# Shaping a nanobody interface on a bacterial response regulatory domain

## The helical face and its flanking loops

The surface covered by the nanobody is centred on one helix of its target, a bacterial response regulatory domain-containing protein. The helix presents hydrophobic side chains bordered by charged and polar ones, with an acidic loop before it and a tyrosine-bearing loop alongside.

Target sequence: MAKRVLVVDDDEGIREVIQLSLESKTDWTVWTAASGKEGISIAQSKPLDLILIDVVMPEEDGIAVYKKLQDRESTRTIPVLLLTGNTDVSDQKEFMALGVDGIITKPFKYEVLAQTIAQTVGW

Starting nanobody sequence: EVQLVESGGGLVQPGGSLTLSCAASGFTSSSFPKAWYRQAPGKKRELVAYINTEGNALYMKSVKGRFTISRDNAKNSVYLQMNSLRAEDTAVYYCAAITYNGSTRYWGQGTLVTVSS

Here is the predicted structure of the unmutated complex.
């Protein structure tokens, strides 16, 4: 079944390779956002099955974006995975305690990203 | 420093084929994933194909089955075999080296591909 995924990451190259990875390997529809503000706008207007959010972004980090999504009835039920370079176990436990559906650590192999996502969220 | 030089562009009829080459040089050039991007007049640059250091490839949907990216690490070269070319494939094609964080760090100068009757 086709999935609808939003990728929020301020780095254009990362957004491009993630989108290529997912669309090359699946029949998923992928939207991308360069900022939390753009990401929230898309999440409010598009039917999404998942949001991937980079934790480290200028202006508004991915945790703040996640909290804003949780504050809105229209977006709070959308599963969220965080993308992070932070491998510290205690920090990752704090992320999970916020209620996110999972964490994907950087660096990751782009050619298996769709499989990793599906396994993490139970698809 | 990594340097990338593209070659092989030209004029071709619809349905034709071209092979683009990208010669990479620099002490770490073979350690990076590589990609081909293209930019048509008036359009934004788009990622066409990606290949990791082990030779595993990803393609945009519109070229999958028609284009093949490959690499020869011994020659520090990356190739794009383009078959069944269409007018919409007309663009300047750029070779790029991708850093580990996914950012494109190094670009070639581009090579023009024109698909026209």
């Amino acid at each position: 079944m086709a999935k609808r995924v939003l990728v929020v990451d301020d780095d254009e190259g990362i957004r491009e390779v993630i989108q290529l990875s997912l669309e090359s390997k699946t029949d998923w529809t992928v939207w991308t956002a360069a900022s939390g503000k753009e990401g929230i706008s898309i999440a409010q207007s598009k039917p999404l099955d998942l949001i991937l959010i980079d934790v480290v972004m200028p202006e508004e980090d991915g945790i703040a974006v996640y909290k804003k999504l949780q504050d809105r009835e229209s977006t709070r039920t959308i599963p969220v995975l965080l993308l992070t370079g932070n491998t510290d176990v205690s920090d990752q436990k704090e992320f999970m305690a916020l209620g996110v559906d999972g964490i994907i650590t950087k660096p990751f192999k782009y050619e298996v990203l769709a499989q990793t996502i599906a396994q993490t969220v139970g698809w | 420093e990594v340097q990338l030089v593209e070659s092989g562009g030209g004029l071709v009829q619809p349905g034709g084929s071209l092979t683009l080459s990208c010669a990479a040089s620099g002490f770490t050039s073979s350690s990076f994933p590589k990609a081909w991007y293209r930019q048509a007049p008036g359009k934004k640059r788009e990622l066409v194909a990606y290949i990791n250091t082990e030779g595993n490839a990803l393609y945009m949907k519109s070229v999958k089955g028609r284009f093949t990216i490959s690499r020869d690490n011994a020659k520090n070269s990356v190739y794009l075999q383009m078959n069944s070319l269409r007018a919409e494939d007309t663009a300047v094609y750029y070779c790029a080296a991708i850093t580990y964080n996914g950012s494109t760090r190094y670009w070639g100068q581009g090579t023009l591909v024109t698909v026209s009757s």

Residues are numbered sequentially along each chain, not by an antibody convention. All structures are computed, and every statement about binding is a prediction from the modelled interface, not a measurement.

Initially, binder Leu47 rests on target Glu16, Val17 and Leu20, binder Tyr50 on Val17 and Tyr110, and binder Leu58 between the helix end and Tyr110. The binder's Tyr37, Asn52 and Tyr59 backbone hydrogen-bond to target Glu16, Glu111 and Ser24, respectively. Each variant is made from, and compared with, the best design so far, called the working design.

## CDR2 and CDR3 along the helix

The variant Ser31→Asp + Thr99→Asn + Ser103→Arg is predicted to bind about as tightly as the starting design, which is retained. Binder positions 31 and 99 have no lasting contact before or after. Ser103 only grazes target Asp11, and the longer arginine merely brushes Asp11 and Val56 without forming a salt bridge.

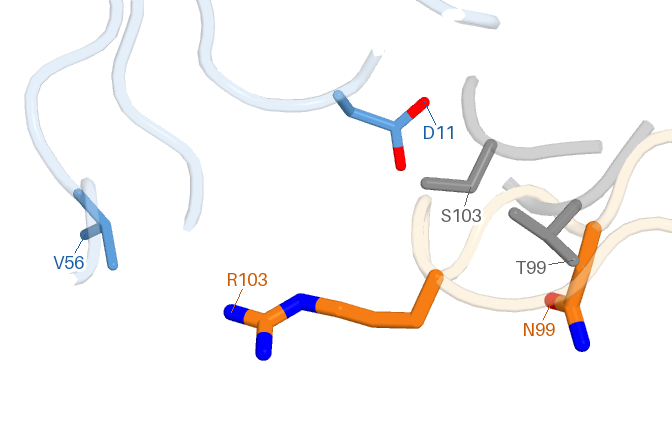
Ser103→Arg and Thr99→Asn near target Asp11 and Val56, with the old binder laid onto the new pose (old side chains gray, new ones orange, target residues blue). In every panel, a dashed line is a polar contact in that particular model; only those that persist from model to model count as bonds in the text.

With Asn52→Tyr + Leu58→Ile + Tyr100→His, the nanobody is predicted to bind far more weakly. It cannot be placed reliably, so only the old contacts offer clues. The mutations remove the amide bonded to target Glu111 and reshape the leucine lying against target Leu20, Ser21 and Tyr110, either of which could unseat CDR2.

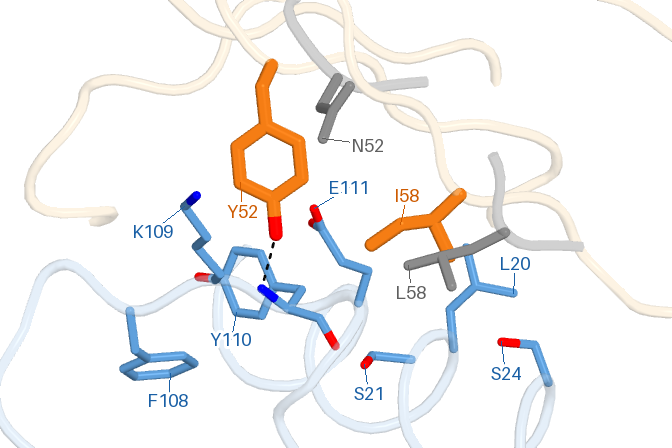
Leu58→Ile and Asn52→Tyr beside target Leu20, Ser21, Tyr110 and Glu111.

Asn52→Arg + Asn101→Val + Gly102→Tyr is also predicted to bind far more weakly, and its orientation is uncertain. Arginine might seem a natural partner for target Glu111, but it is much longer than the asparagine that bonded there. Tyrosine also adds bulk where glycine skimmed target Gly13, Ile14 and Tyr110.

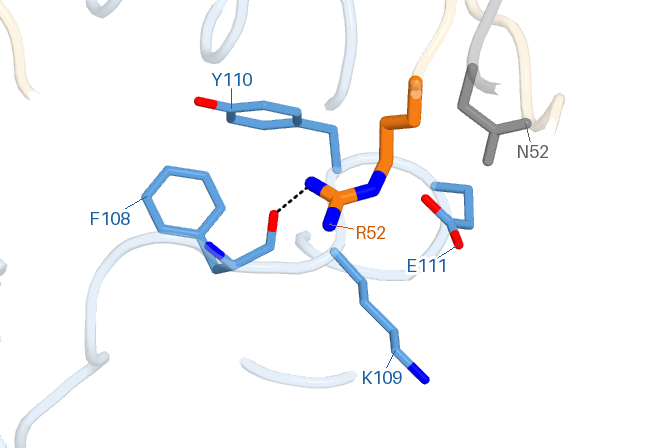
Asn52→Arg beside target Phe108, Lys109, Tyr110 and Glu111.

For Tyr100→Ile + Asn101→Trp + Ser103→His, the prediction is weaker binding. Light touches become firmer ones: Ile100 meets target Pro107, Trp101 lies against Lys106 and Pro107, and His103 hydrogen-bonds to target Asp11 while contacting Ile14. These apparent gains do not explain the decline.

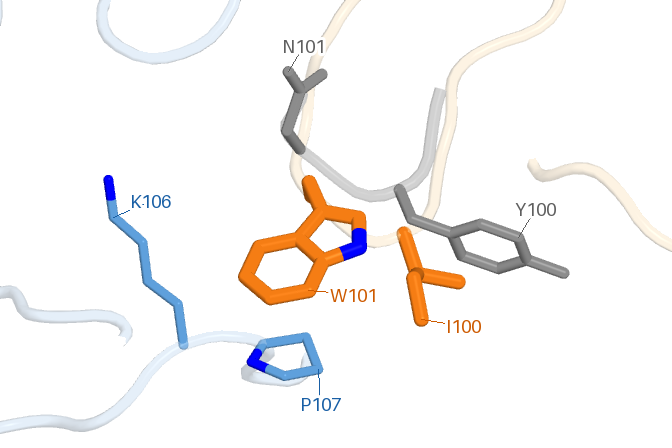
Asn101→Trp and Tyr100→Ile with target Lys106 and Pro107.

The combination Asn101→Ala + Gly102→Ile + Ser103→Arg is predicted to bind more weakly. Arg103 forms salt bridges with target Asp10 and Asp54, while binder Arg105 pairs with target Glu12 and binder Tyr100 reaches Tyr110. However, positions 101 and 102 lose their faint contacts, and binder Leu58 and Tyr59 release target Ser24. The new charge pairs appear insufficient to offset the other changes.

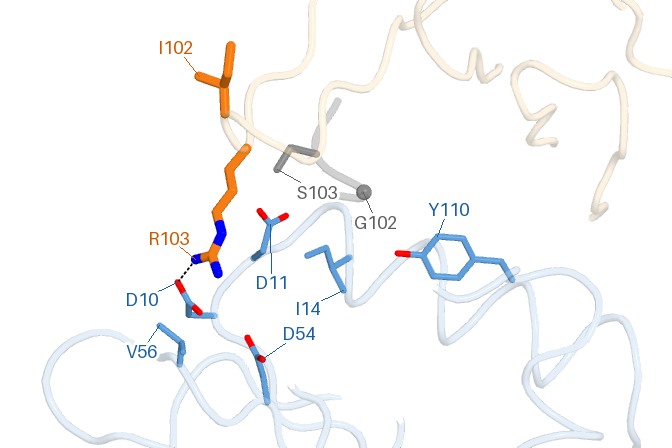
Ser103→Arg and Gly102→Ile with target Asp10, Asp11, Ile14, Asp54 and Tyr110.

A nanobody carrying Ser31→Asp + Asn52→Asp + Gly102→Ile is predicted to bind more weakly. Ile102 settles against target Ile14 and Tyr110, and Asp31 stays out of contact. Position 52 exchanges its hydrogen bond to target Glu111 for a close approach of like charges, and binder Leu58 and Tyr59 again let go of Ser24. Which change is costly cannot be separated here.

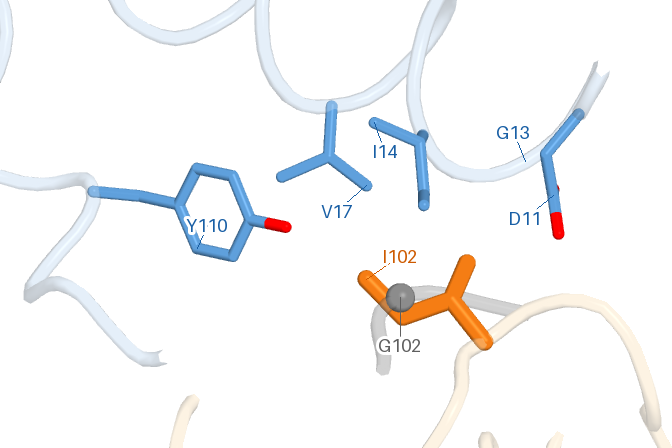
Gly102→Ile among target Gly13, Ile14, Val17 and Tyr110.

Thr99→Asn + Asn101→Ala + Gly102→Ile is predicted to bind much more weakly, with no dependable model of the complex. The original residues hardly touch the target, so lost contacts are an unlikely cause. Glycine and asparagine tolerate unusual backbone angles, and replacing them may disturb the turn of CDR3.

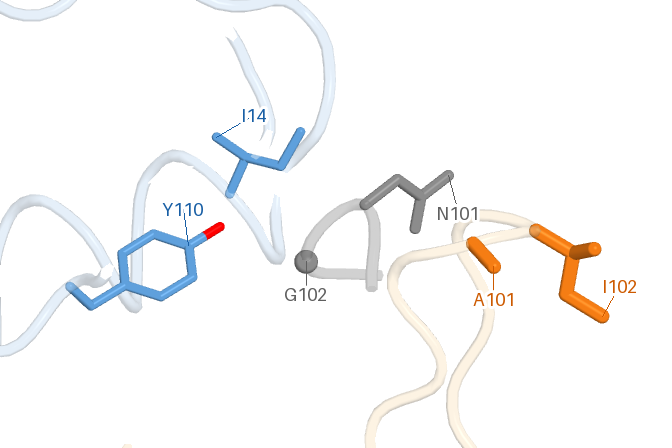
Gly102→Ile and Asn101→Ala near target Ile14 and Tyr110, with the variant laid onto the earlier design's pose.

After Leu58→Phe + Tyr59→His + Asn101→Met, predicted binding is far weaker, and no clear arrangement emerges. Binder Leu58 had fitted among target Leu20, Ser21, Ser24, Lys25, Tyr110 and Glu111, a space that may not suit a rigid ring. Tyr59 had bonded to Ser24 through its backbone, so the effect of changing its side chain is harder to read.

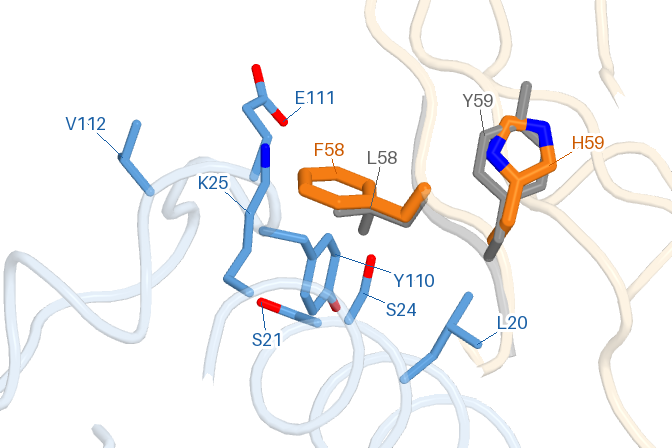
Leu58→Phe and Tyr59→His near target Leu20, Ser21, Ser24 and Tyr110, with the variant laid onto the earlier design's pose.

The variant Tyr50→His + Tyr59→Arg + Gly102→Glu is predicted to bind far more weakly and has no trustworthy placement. Histidine offers less hydrophobic surface than the tyrosine that covered target Val17 and Tyr110. Glutamate would also bring a charge near the nonpolar target Ile14, plausibly compounding the loss.

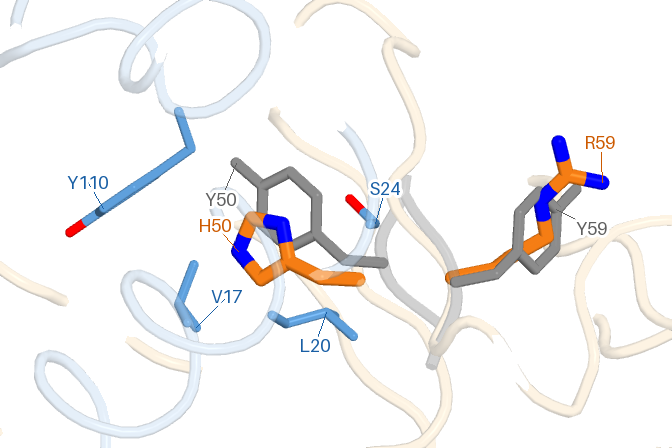
Tyr50→His and Tyr59→Arg with target Val17, Leu20, Ser24 and Tyr110.

## The loops around target Asp11 and Glu111

With Pro33→Asp + Asn52→Asp + Ser103→Arg, the nanobody is predicted to bind far more tightly, and this variant becomes the working design. Where serine only grazed Asp11, Arg103 forms salt bridges with target Asp10, Asp11 and Asp54 and lies against Ile14, although target Lys106 is close. Binder Arg105 gains a hydrogen bond to the backbone of target Gly13.

The improvement survives binder Asp52 facing the like charge of Glu111, Leu58 leaving target Ser24 and Tyr110, and Tyr59 losing its bond. Arginine's broad, positive tip suits clustered carboxylates, yet the same mutation appeared earlier without a net benefit. Binder Asp33 makes no stable contact but may help indirectly, as may keeping Gly102; the credit belongs to the combination.

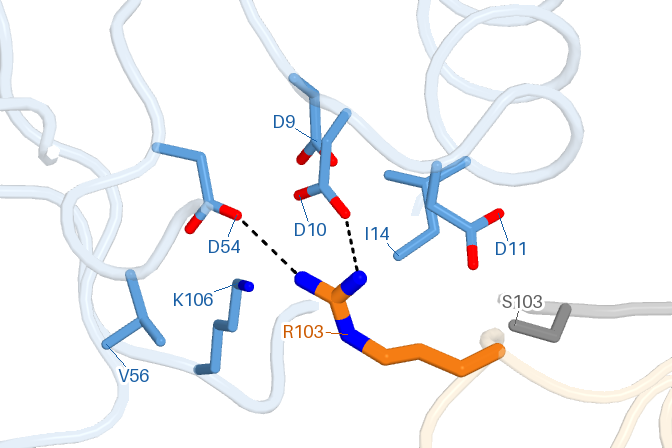
Ser103→Arg with target Asp10, Asp11, Ile14, Asp54 and Lys106.

Against this new reference, Asp52→Tyr + Asn101→Val + Arg105→Glu is predicted to bind far more weakly. Its position on the target is unresolved. It gives up the arginine that held target Gly13 and adds negative charge near an acidic region, while tyrosine may be too bulky beside target Glu111.

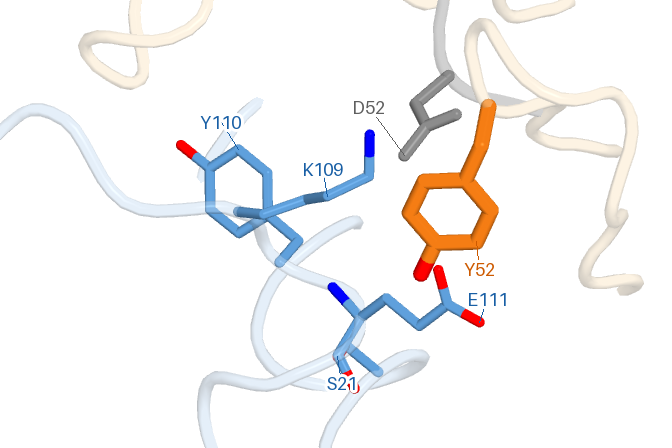
Asp52→Tyr near target Ser21, Lys109, Tyr110 and Glu111.

Tyr50→Trp + Glu54→Asp + Arg103→His is likewise predicted to bind far more weakly. Trp50 keeps the contacts with target Val17 and Tyr110, and binder Asp54 preserves the glutamate's salt bridge to target Lys109, now joined by Asp52. His103, however, offers only a hydrogen bond to target Asp11. Losing arginine's salt bridges to a shorter, mostly neutral residue is the likeliest cost.

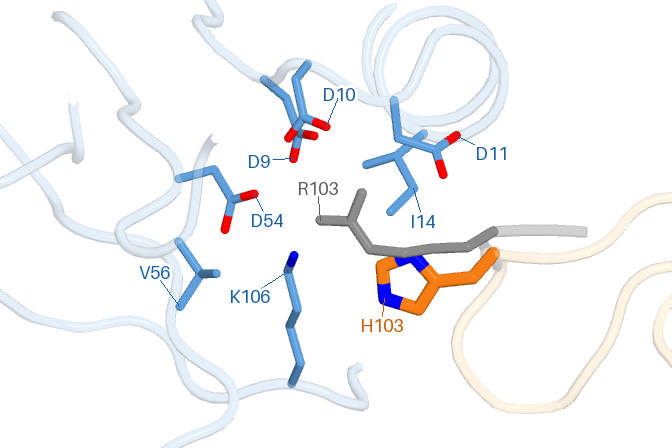
Arg103→His with target Asp10, Asp11, Ile14 and Asp54.

Ser29→Phe + Glu54→Asp + Tyr100→Phe is predicted to bind more tightly and is carried forward as the working design. Neither phenylalanine makes a persistent contact. The shorter acid at binder position 54 still pairs with target Lys109 but no longer sits close to Glu111, which plausibly eases repulsion. Binder Asp52 also pairs with Lys109, Leu58 regains target Tyr110, and Lys61 rests against target Glu23. No mutation is isolated, so the phenylalanines may contribute indirectly.

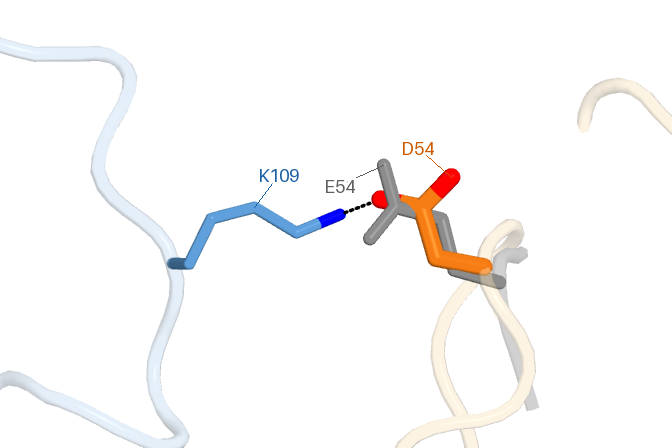
Binder Glu54→Asp beside target Lys109.

The set Asn56→Asp + Asn101→Ala + Gly102→Ile is predicted to bind more weakly. Binder Asn56 had hydrogen-bonded to target Glu111; aspartate gains a salt bridge to Lys109 but confronts Glu111 with its own charge. Positions 101 and 102 drift out of contact, and packing against target Asp11, Glu23 and Lys25 diminishes. Gains elsewhere, including a bridge from binder Arg45 to target Glu12, apparently do not compensate.

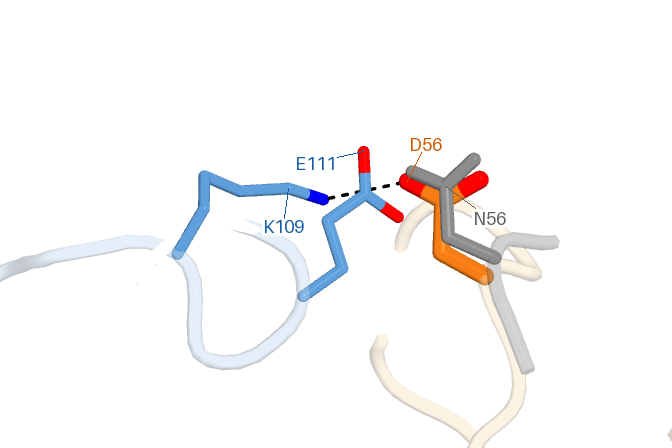
Asn56→Asp with target Lys109 and Glu111.

For Asp52→Leu + Asn56→Glu + Arg103→His, much weaker binding is predicted, without a reliable bound structure. Both flanks probably suffer. Leucine cannot pair with target Lys109, glutamate brings another acid toward Glu111, and histidine is a poor substitute for arginine at target Asp10 and Asp11.

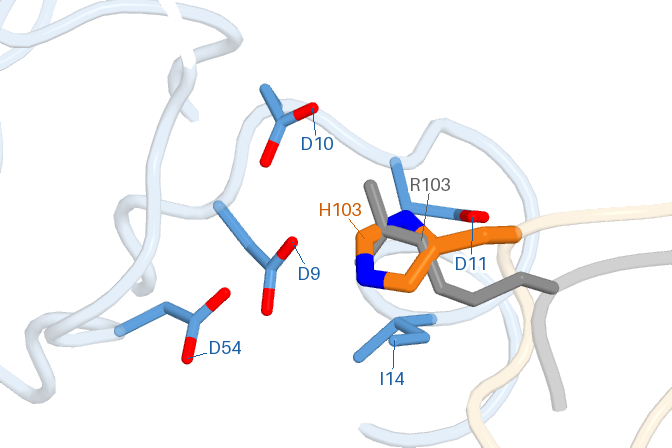
Arg103→His near target Asp9, Asp10, Asp11, Ile14 and Asp54.

A nanobody with Lys34→Leu + Asn56→Asp + Arg103→Lys is predicted to bind more weakly. Position 34 remains off the interface, and Asp56 again trades its Glu111 hydrogen bond for mixed charge interactions. Lys103 holds no stable contact, suggesting that positive charge alone cannot replace arginine's reach and hydrogen-bonding geometry. Binder Arg105 also loses its bond to target Gly13, although binder Phe100 now lies against Lys106, Phe108 and Tyr110 of the target.

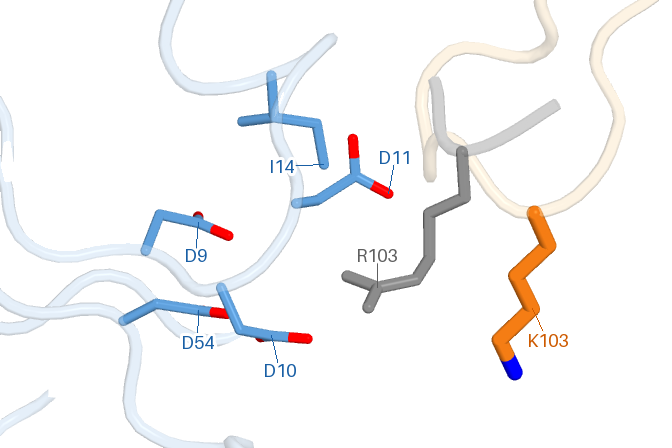
Arg103→Lys near target Asp10, Asp11, Ile14 and Asp54.

Tyr50→Met + Asp52→Trp + Arg103→Asn is predicted to bind far more weakly, and the complex cannot be modelled with confidence. The mutations remove the ring on target Val17 and Tyr110, an acid paired with Lys109, and the positive charge at Asp10 and Asp11. Any of these losses could contribute.

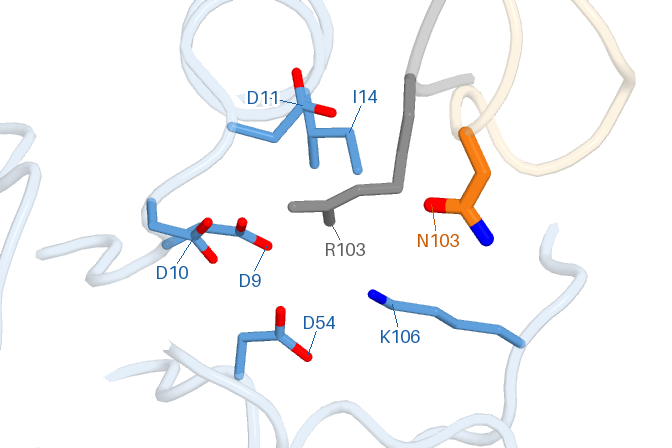
Arg103→Asn near target Asp10, Asp11, Ile14 and Lys106.

## The interface as a whole

The best design overall carries Ser29→Phe + Pro33→Asp + Asn52→Asp + Glu54→Asp + Tyr100→Phe + Ser103→Arg. It is predicted to bind far more tightly than the starting nanobody, and its interface is modelled with confidence.

Final nanobody sequence: EVQLVESGGGLVQPGGSLTLSCAASGFTFSSFDKAWYRQAPGKKRELVAYIDTDGNALYMKSVKGRFTISRDNAKNSVYLQMNSLRAEDTAVYYCAAITFNGRTRYWGQGTLVTVSS

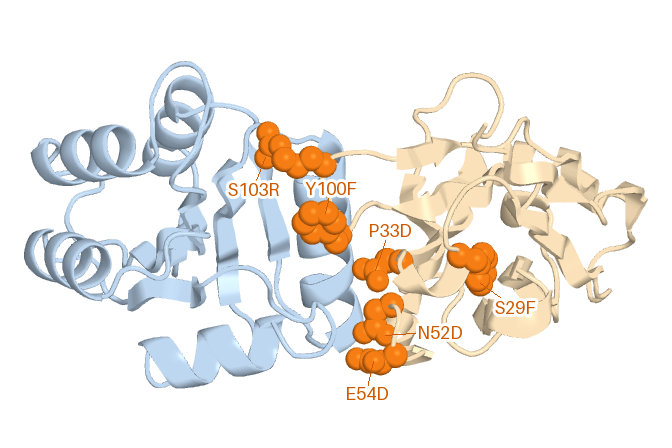
The final complex, with the target pale blue, the binder pale orange and side chains that differ from the start as orange spheres.

The predictions favor a hydrophobic centre with complementary charges on either side. Binder Leu47, Tyr50 and Leu58 cover target Val17, Leu20 and Tyr110, while binder Lys61 and Lys64 bond to the target backbone at the end of the helix. On one flank, the favored residues are arginine at 103, facing target Asp10 and Asp11, and arginine at 105, against Gly13. On the other, they are short acids at binder positions 52 and 54 for target Lys109, with a neutral amide at 56 for Glu111.

The predictions disfavor large residues at binder position 52, acids at 56, and replacement of Tyr50, Leu58 or an engaged Arg103. Asn101 and Gly102 also seem worth preserving despite their slight contacts, since every variant altering either is predicted to bind more weakly. Because the mutations always come in groups, these preferences are inferred from recurring patterns and may depend on the surrounding sequence.